# Mutations in a minibinder against a DinB-like domain-containing protein

The target is a DinB-like domain-containing protein from Actinomycetes.

Target sequence: MDAMPPPPAEHDTTDWTFVVDDGCAECGYTPHDPVLTSERLQATVPRWASVLERPGVRERPSPAVWSPLEYASHSRDLVRVLGERVTMMLAQQQGAPFADYDGEVEAVRQEFWAGDPQTVAGEIAAETQRTVDVLGGVRGDAWERTGLRGDGQPFTVAQLSRYLLHDIEHHLHDVDG

Starting binder sequence: SEEEGREGLRYLIKMIEDYEAQPYNPSLAELIDHYLKKIEKFMNPELKKEYEKAKKGFKKVKKEKEEEAAKQ

Predicted structure:
């Protein structure tokens, strides 16, 4: 018996790019030295695994707010996206546009609400290892290589690392992970 | 269930209204397209008429907004 799809969460129009320089007062993030990205990403893996073992992991606190399972599924995608974008930027395509990613679209397309928590935990670990391996290849001036988000916002590898690590850690904050 | 189908239809209509009320937003259009597909199997015969009307209206507005955006 298939569960009725929940409503999409509120479509967020906030441009979170400011956290790269200013940090985030809501979750307490402060801009980090990008060489620390790998170890901070690795530290999130057991936190997500713990979150994903909770009873009620599929329960949304309200119709507009994702469940812990949905946040974890989104975070898996964000780690993958970081690795994919860094891979592109290391290939010397300066200023090339990133493939688009929209978390609300993906939540419906992939049915985040219906995922298996243990499968998602494993996927987070695997994507994190893959992205950590990619980041291990970033040295010296490679941190300054660039790409473009779909709206034209430029990112260096360093800036993108701050941007996406914040997003993942913010979601752990959202679920008290 | 019938209650679940009605709730999904209400969410769909709300999203379509939001889409119509704002500038061209291709991400929201894509979201609505996916949501349409996911809730279809929950539409009983009574709900199906309203669902198809909403779907048809959305597709028309989407095409119009896409054509307008392409002129830019």
């Amino acid at each position: 018996m298939d569960a009725m799809p929940p409503p999409p969460a509120e479509h967020d129009t906030t441009d979170w790019t400011f956290v790269v320089d200013d940090g985030c007062a809501e979750c307490g993030y402060t801009p980090h030295d990008p060489v620390l990205t790998s170890e901070r990403l690795q530290a999130t893996v057991p936190r997500w695994a713990s979150v994903l073992e909770r009873p009620g992991v599929r329960e949304r606190p309200s119709p507009a707010v994702w469940s812990p399972l949905e946040y974890a599924s989104h975070s898996r995608d964000l780690v993958r996206v970081l690795g994919e974008r860094v891979t592109m930027m290391l290939a010397q395509q300066q200023g090339a546009p990133f493939a688009d990613y929209d978390g609300e679209v993906e939540a419906v397309r992939q049915e985040f609400w219906a995922g298996d928590p243990q499968t998602v935990a494993g996927e987070i670990a695997a994507e994190t290892q893959r992205t950590v391996d990619v980041l291990g290849g970033v040295r010296g001036d490679a941190w300054e290589r660039t790409g473009l988000r779909g709206d034209g916002q430029p990112f260096t590898v360093a800036q993108l690392s701050r941007y996406l690590l914040h997003d993942i850690e913010h979601h752990l904050h959202d679920v008290d992970g | 269930s019938e209650e679940e189908g009605r709730e999904g239809l209400r969410y769909l209509i709300k999203m379509i209204e939001d889409y119509e009320a704002q500038p061209y937003n291709p991400s929201l259009a894509e979201l609505i397209d996916h949501y349409l597909k996911k809730i279809e199997k929950f539409m009983n015969p009574e709900l199906k008429k309203e669902y198809e009307k909403a779907k048809k209206g959305f597709k028309k507005v989407k095409k119009e907004k896409e054509e307008e955006a392409a002129k830019q």

All structures and binding outcomes described here are computational predictions, and none has been measured.

## M15L, K38M and F42Y

The candidate combining M15L, K38M and F42Y scores far below the starting design, which is retained. In the starting binder, M15 on helix 1 rests against target P8. On helix 2, K38 lies along target P5, V108 and E111 and forms a salt bridge with E111, while F42 covers target D2, A3, M4 and P5.

The candidate cannot be placed reliably on the target, so its new contacts are unknown. Methionine cannot keep the salt bridge, tyrosine adds a hydroxyl near a largely nonpolar patch, and leucine is shorter and more branched than methionine. Any of these could contribute.

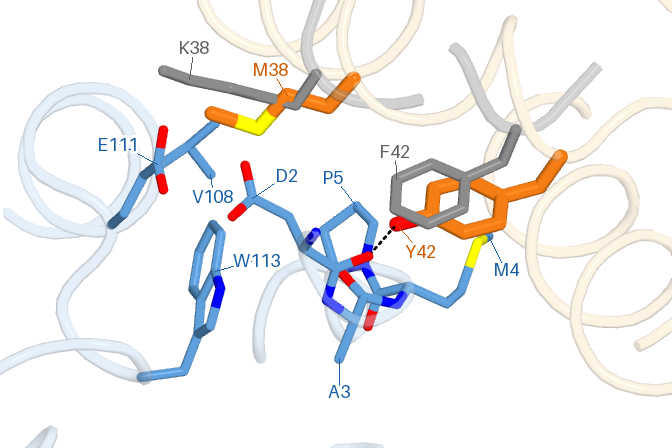
Binder mutations F42Y and K38M near target D2, A3, M4, P5, V108, E111 and W113, with old side chains in gray, new ones in orange and target residues in blue. Only one of the repeated predictions is pictured each time, with dashes for its possible hydrogen bonds; a bond that most other predictions lack is treated as absent in the text.

## S27N

With S27N on helix 2, predicted binding is stronger, and this candidate becomes the best design so far. Serine donates a hydrogen bond to D102 in a target loop. Asparagine keeps that bond and also settles against the aspartate. Its longer amide side chain probably fills the gap better while still offering a donor to the carboxylate.

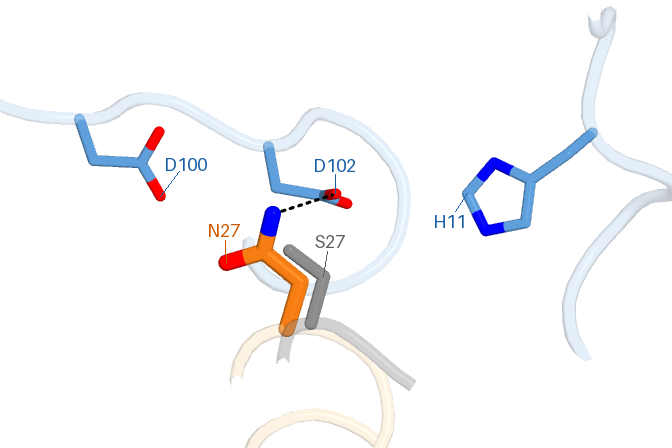
S27N beside target H11, D100 and D102.

## G8I, R10Y and Y35H

Adding G8I, R10Y and Y35H gives a candidate that scores above the best design so far, and all three mutations are carried forward. On helix 1, glycine 8 only grazes target M4, whereas isoleucine fits against both M4 and P7. Position 10 makes no consistent contact as arginine or tyrosine. On helix 2, histidine 35 keeps the tyrosine's contacts with target P8 and V108 but loses its hydrogen bond to the P5 backbone.

Elsewhere, binder E7 gains contact with target P7 and P63, and binder Y11 also reaches P63. Binder N27 loses its interactions with D102, and binder L31 leaves P8. The added nonpolar surface at position 8 is a plausible source of the gain, but no candidate separates the three mutations.

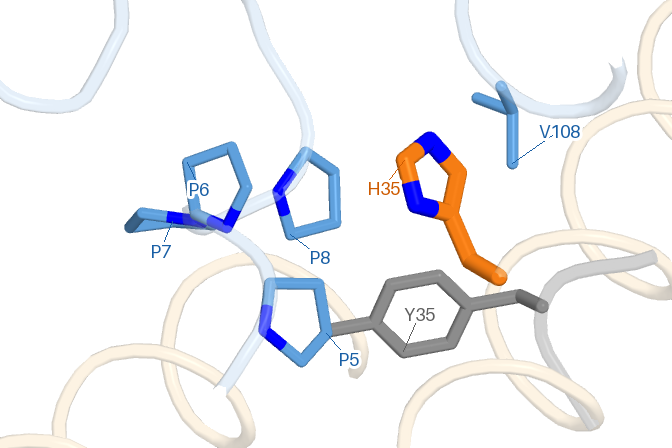
Y35H beside target P5, P6, P7, P8 and V108.

## G5K

The G5K candidate is predicted to bind worse than the best design so far and is discarded. Glycine 5, on helix 1, is only marginally in contact with target M4. Lysine lies against that methionine, but binder E7 loses contact with target P7. The added side chain may nudge helix 1 away from the target's proline-rich N-terminal loop.

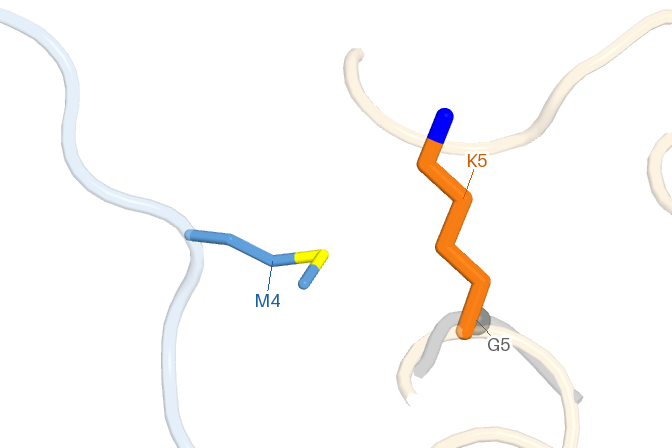
G5K beside target M4.

## G5A

G5A also scores below the best design so far, so glycine stays. Alanine makes fuller contact with target M4 than glycine does. Binder I8 gains contact with target P6, binder K38 with P5, and binder E30 forms a salt bridge with R109, yet binder E7 again separates from P7.

Because a small neutral side chain and a long charged one share this loss, charge alone is an unlikely explanation. Helix 1 may simply sit best with no side chain here.

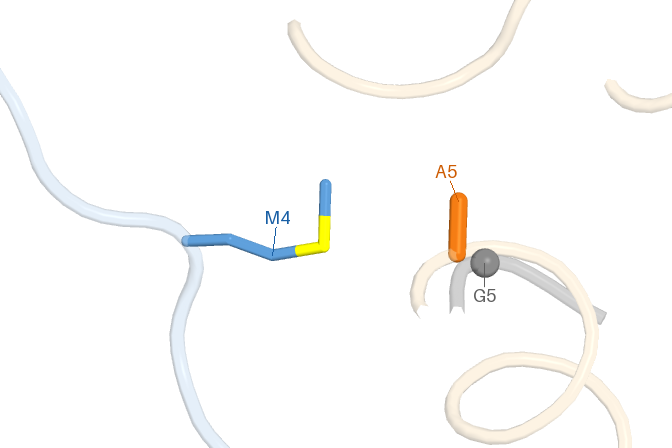
G5A beside target M4.

## L31M

Predicted binding is far weaker with L31M, and the mutation is not kept. Leucine 31, on helix 2, sits against E104 and V105 of a target helix. With methionine, no dependable binding arrangement emerges. Since both residues are hydrophobic, the result suggests that this site needs leucine's compact, branched shape as well as its nonpolar character.

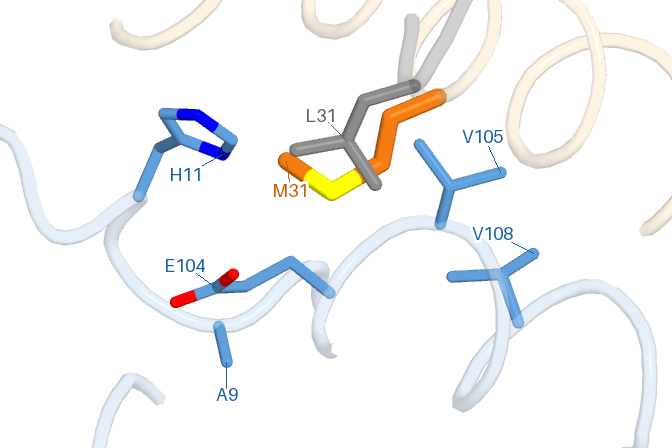
L31M beside target A9, H11, E104, V105 and V108.

## I39V

I39V scores about level with the best design so far, which stays unchanged. Isoleucine and valine at this helix 2 position both just brush target P5. The methyl group that is removed appears to contribute little to the interface.

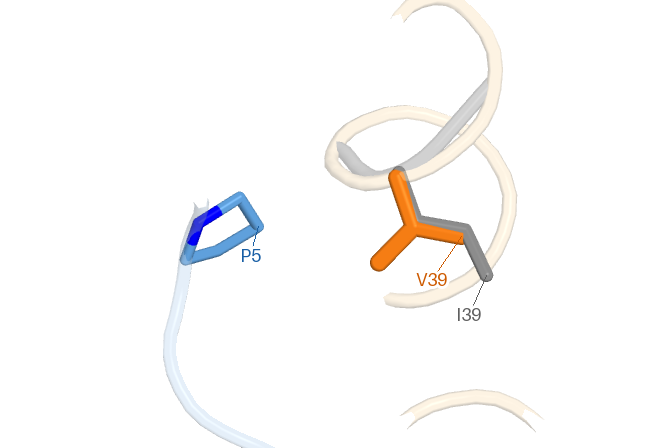
I39V beside target P5.

## K59E

K59E leaves predicted binding essentially unchanged and is not adopted. The position lies on helix 3, and neither lysine nor glutamate makes a lasting contact with the target. The charge reversal is probably tolerated because it is away from the interface.

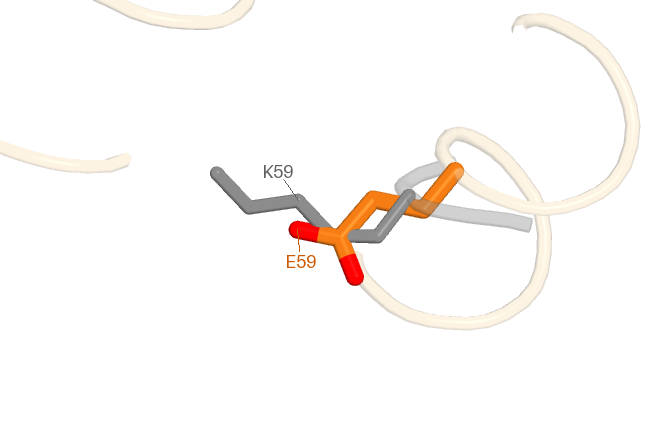
K59E, with no target residue near enough to be drawn.

## H34L

The H34L candidate is predicted to bind better and becomes the best design so far. Histidine 34, on helix 2, touches target V108 and R109, while leucine touches only V108. Binder Y11 also gains contact with target A64, and binder N27 recovers its hydrogen bond and close contact with D102.

An aliphatic side chain is a natural partner for valine, and leucine favors helical structure more than histidine does. Either property could help seat helix 2 and offset the lost contact with the arginine.

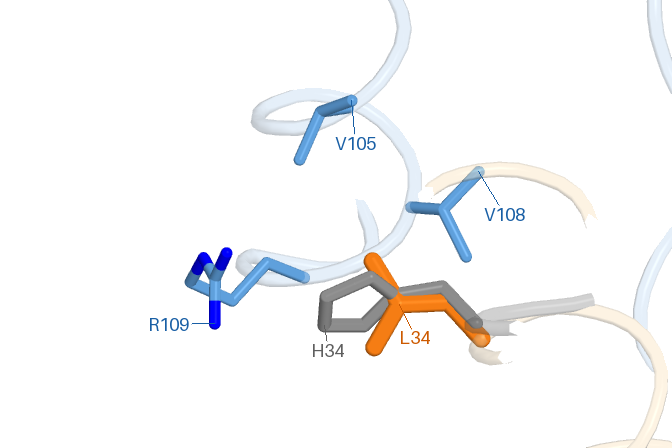
H34L beside target V105, V108 and R109.

## L36A

L36A scores far below the best design so far and is dropped. Neither leucine nor alanine at this helix 2 position has a persistent target contact, so direct contacts do not explain the result.

The changes appear elsewhere. Binder E7 loses target P7 and P63, and binder Y11 loses A64. Meanwhile, binder L31, L34 and K38 gain contact with target P8, R109 and P5, respectively. Leucine 36 may support the binder's own core, holding helices 1 and 2 so that both meet the target.

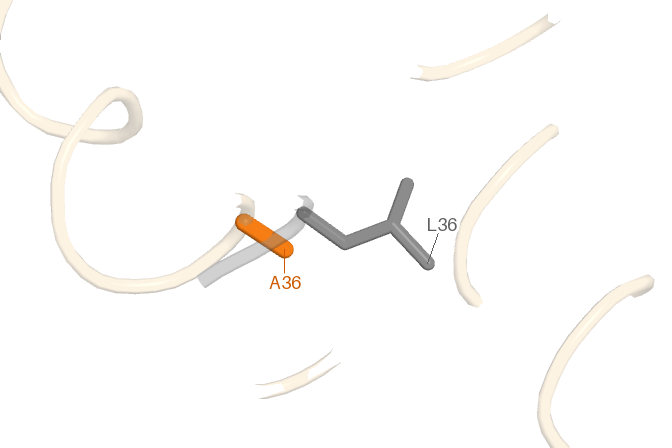
L36A, with no target residue within drawing range.

## G5A, L36A and I39V

When G5A, L36A and I39V are combined, predicted binding is far weaker than for the best design so far, and none is retained. Alanine 5 only skims target M4, as glycine does, and position 36 remains off the interface. Valine 39 makes firmer contact with target P5 than isoleucine does.

Binder E7 loses target P7 and P63, binder Y11 loses P63, and binder L31 and L34 gain P8 and R109, respectively. This resembles the pattern with L36A alone, which is therefore the likeliest main cause, although G5A is also unfavorable by itself.

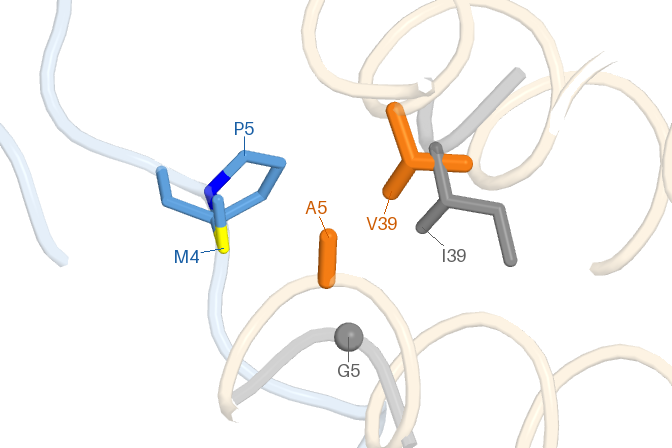
I39V and G5A beside target M4 and P5.

## N27D

With N27D, the binder is predicted to bind worse, so asparagine is kept. Its amide lies against target D102 and donates a hydrogen bond. Aspartate has nearly the same shape, but lacks the donor and brings a negative charge close to that of D102. The lost bond and the repulsion probably outweigh a new contact between binder I8 and target P6.

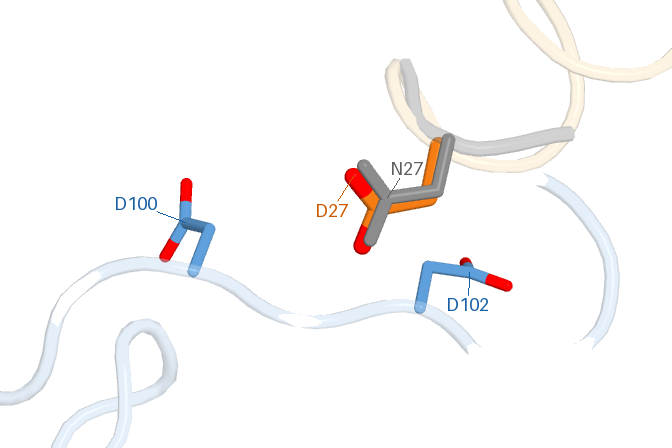
N27D beside target D100 and D102.

## L31N

The L31N candidate falls far below the best design so far in score and is set aside. Leucine 31 at this stage nestles against target E104, V105 and V108. With asparagine, the binder adopts a different placement, in which position 31 makes only a glancing contact with target P97.

A polar amide is poorly suited to a surface of valines. Together with L31M, this suggests that the site depends on both the shape and the hydrophobicity of leucine.

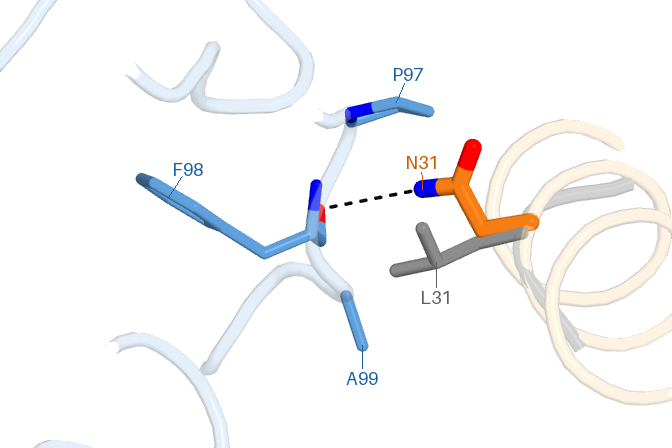
L31N near target P97, F98 and A99, with the old binder superimposed on the new placement.

## M15L, N27S and K59E

Combining M15L, N27S and K59E makes predicted binding far weaker, and the best design so far stands. The binder again docks differently. Leucine 15 still touches target P8, as methionine does, but serine 27 lies against target E104 and V105 in place of asparagine's hydrogen bond to D102. Position 59 stays clear of the target.

K59E alone has little effect, which points toward the other mutations. Serine 27 scores below asparagine in the earlier comparison, and both candidates containing M15L score far below their parent designs. M15L is never tested alone, however, so its share is uncertain.

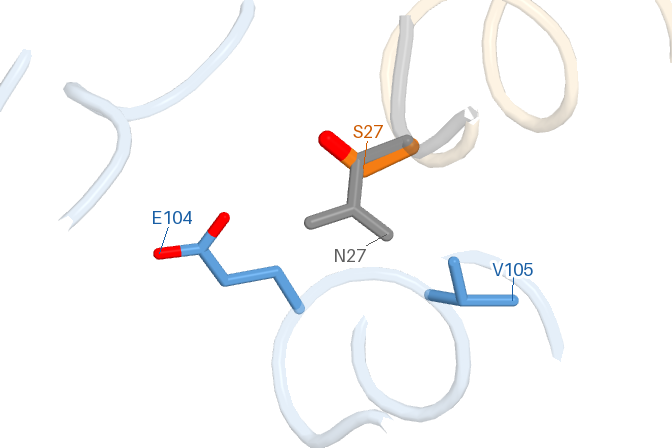
N27S near target E104 and V105, with the old binder overlaid on the new placement.

## E7L

E7L scores about the same as the best design so far, and glutamate is retained. At this helix 1 position, both side chains rest against target P7 and P63. The prolines probably meet the nonpolar stem of glutamate, which leucine can replace without clear benefit.

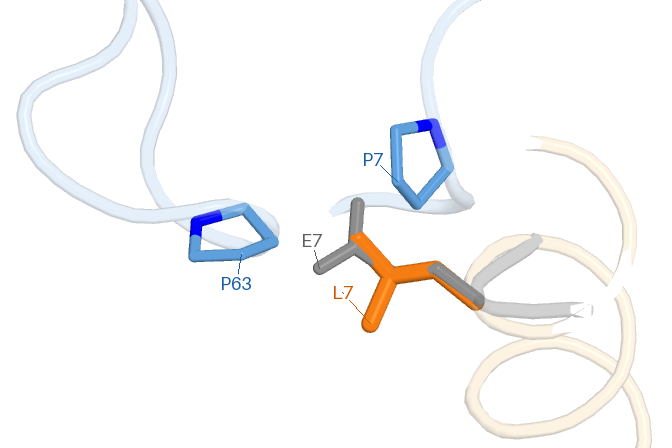
E7L beside target P7 and P63.

## The final design

The best design overall is the H34L candidate, which carries G8I, R10Y, S27N, H34L and Y35H. It scores far above the starting design, and its interface is predicted with confidence.

Final binder sequence: SEEEGREILYYLIKMIEDYEAQPYNPNLAELIDLHLKKIEKFMNPELKKEYEKAKKGFKKVKKEKEEEAAKQ

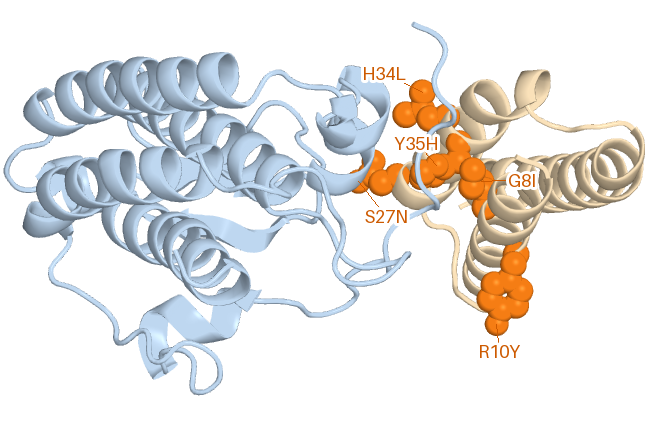
The whole final complex, with the target in pale blue, the binder in pale orange and side chains that differ from the start as orange spheres.

## What the predictions favor

The predictions favor a binder that covers the target's N-terminal loop and the helix bearing V105 and V108 with well-fitted, mostly nonpolar side chains. On helix 1, binder I8 meets target M4 and P7, Y11 meets P7, P63 and A64, and L12 and M15 meet P8. Position 7 accepts glutamate or leucine against target P7 and P63.

On helix 2, the favored residues are leucine at 31, against target E104, V105 and V108, and leucine at 34, against V108. Binder H35 spans target P8 and V108, and F42 covers D2 through P5. A neutral hydrogen-bond donor, preferably asparagine, suits position 27 opposite target D102. Binder E30, K38 and K41 form salt bridges with target R109, E111 and D2, respectively, though their individual value is untested.

The predictions argue against methionine or asparagine at binder position 31, a negative charge at 27, and alanine or lysine in place of glycine 5. They also disfavor shortening binder L36 to alanine, even though it makes no regular contact with the target. M15L, K38M and F42Y merit caution, but appear only in combinations. I39V and K59E are each tolerated without a predicted gain.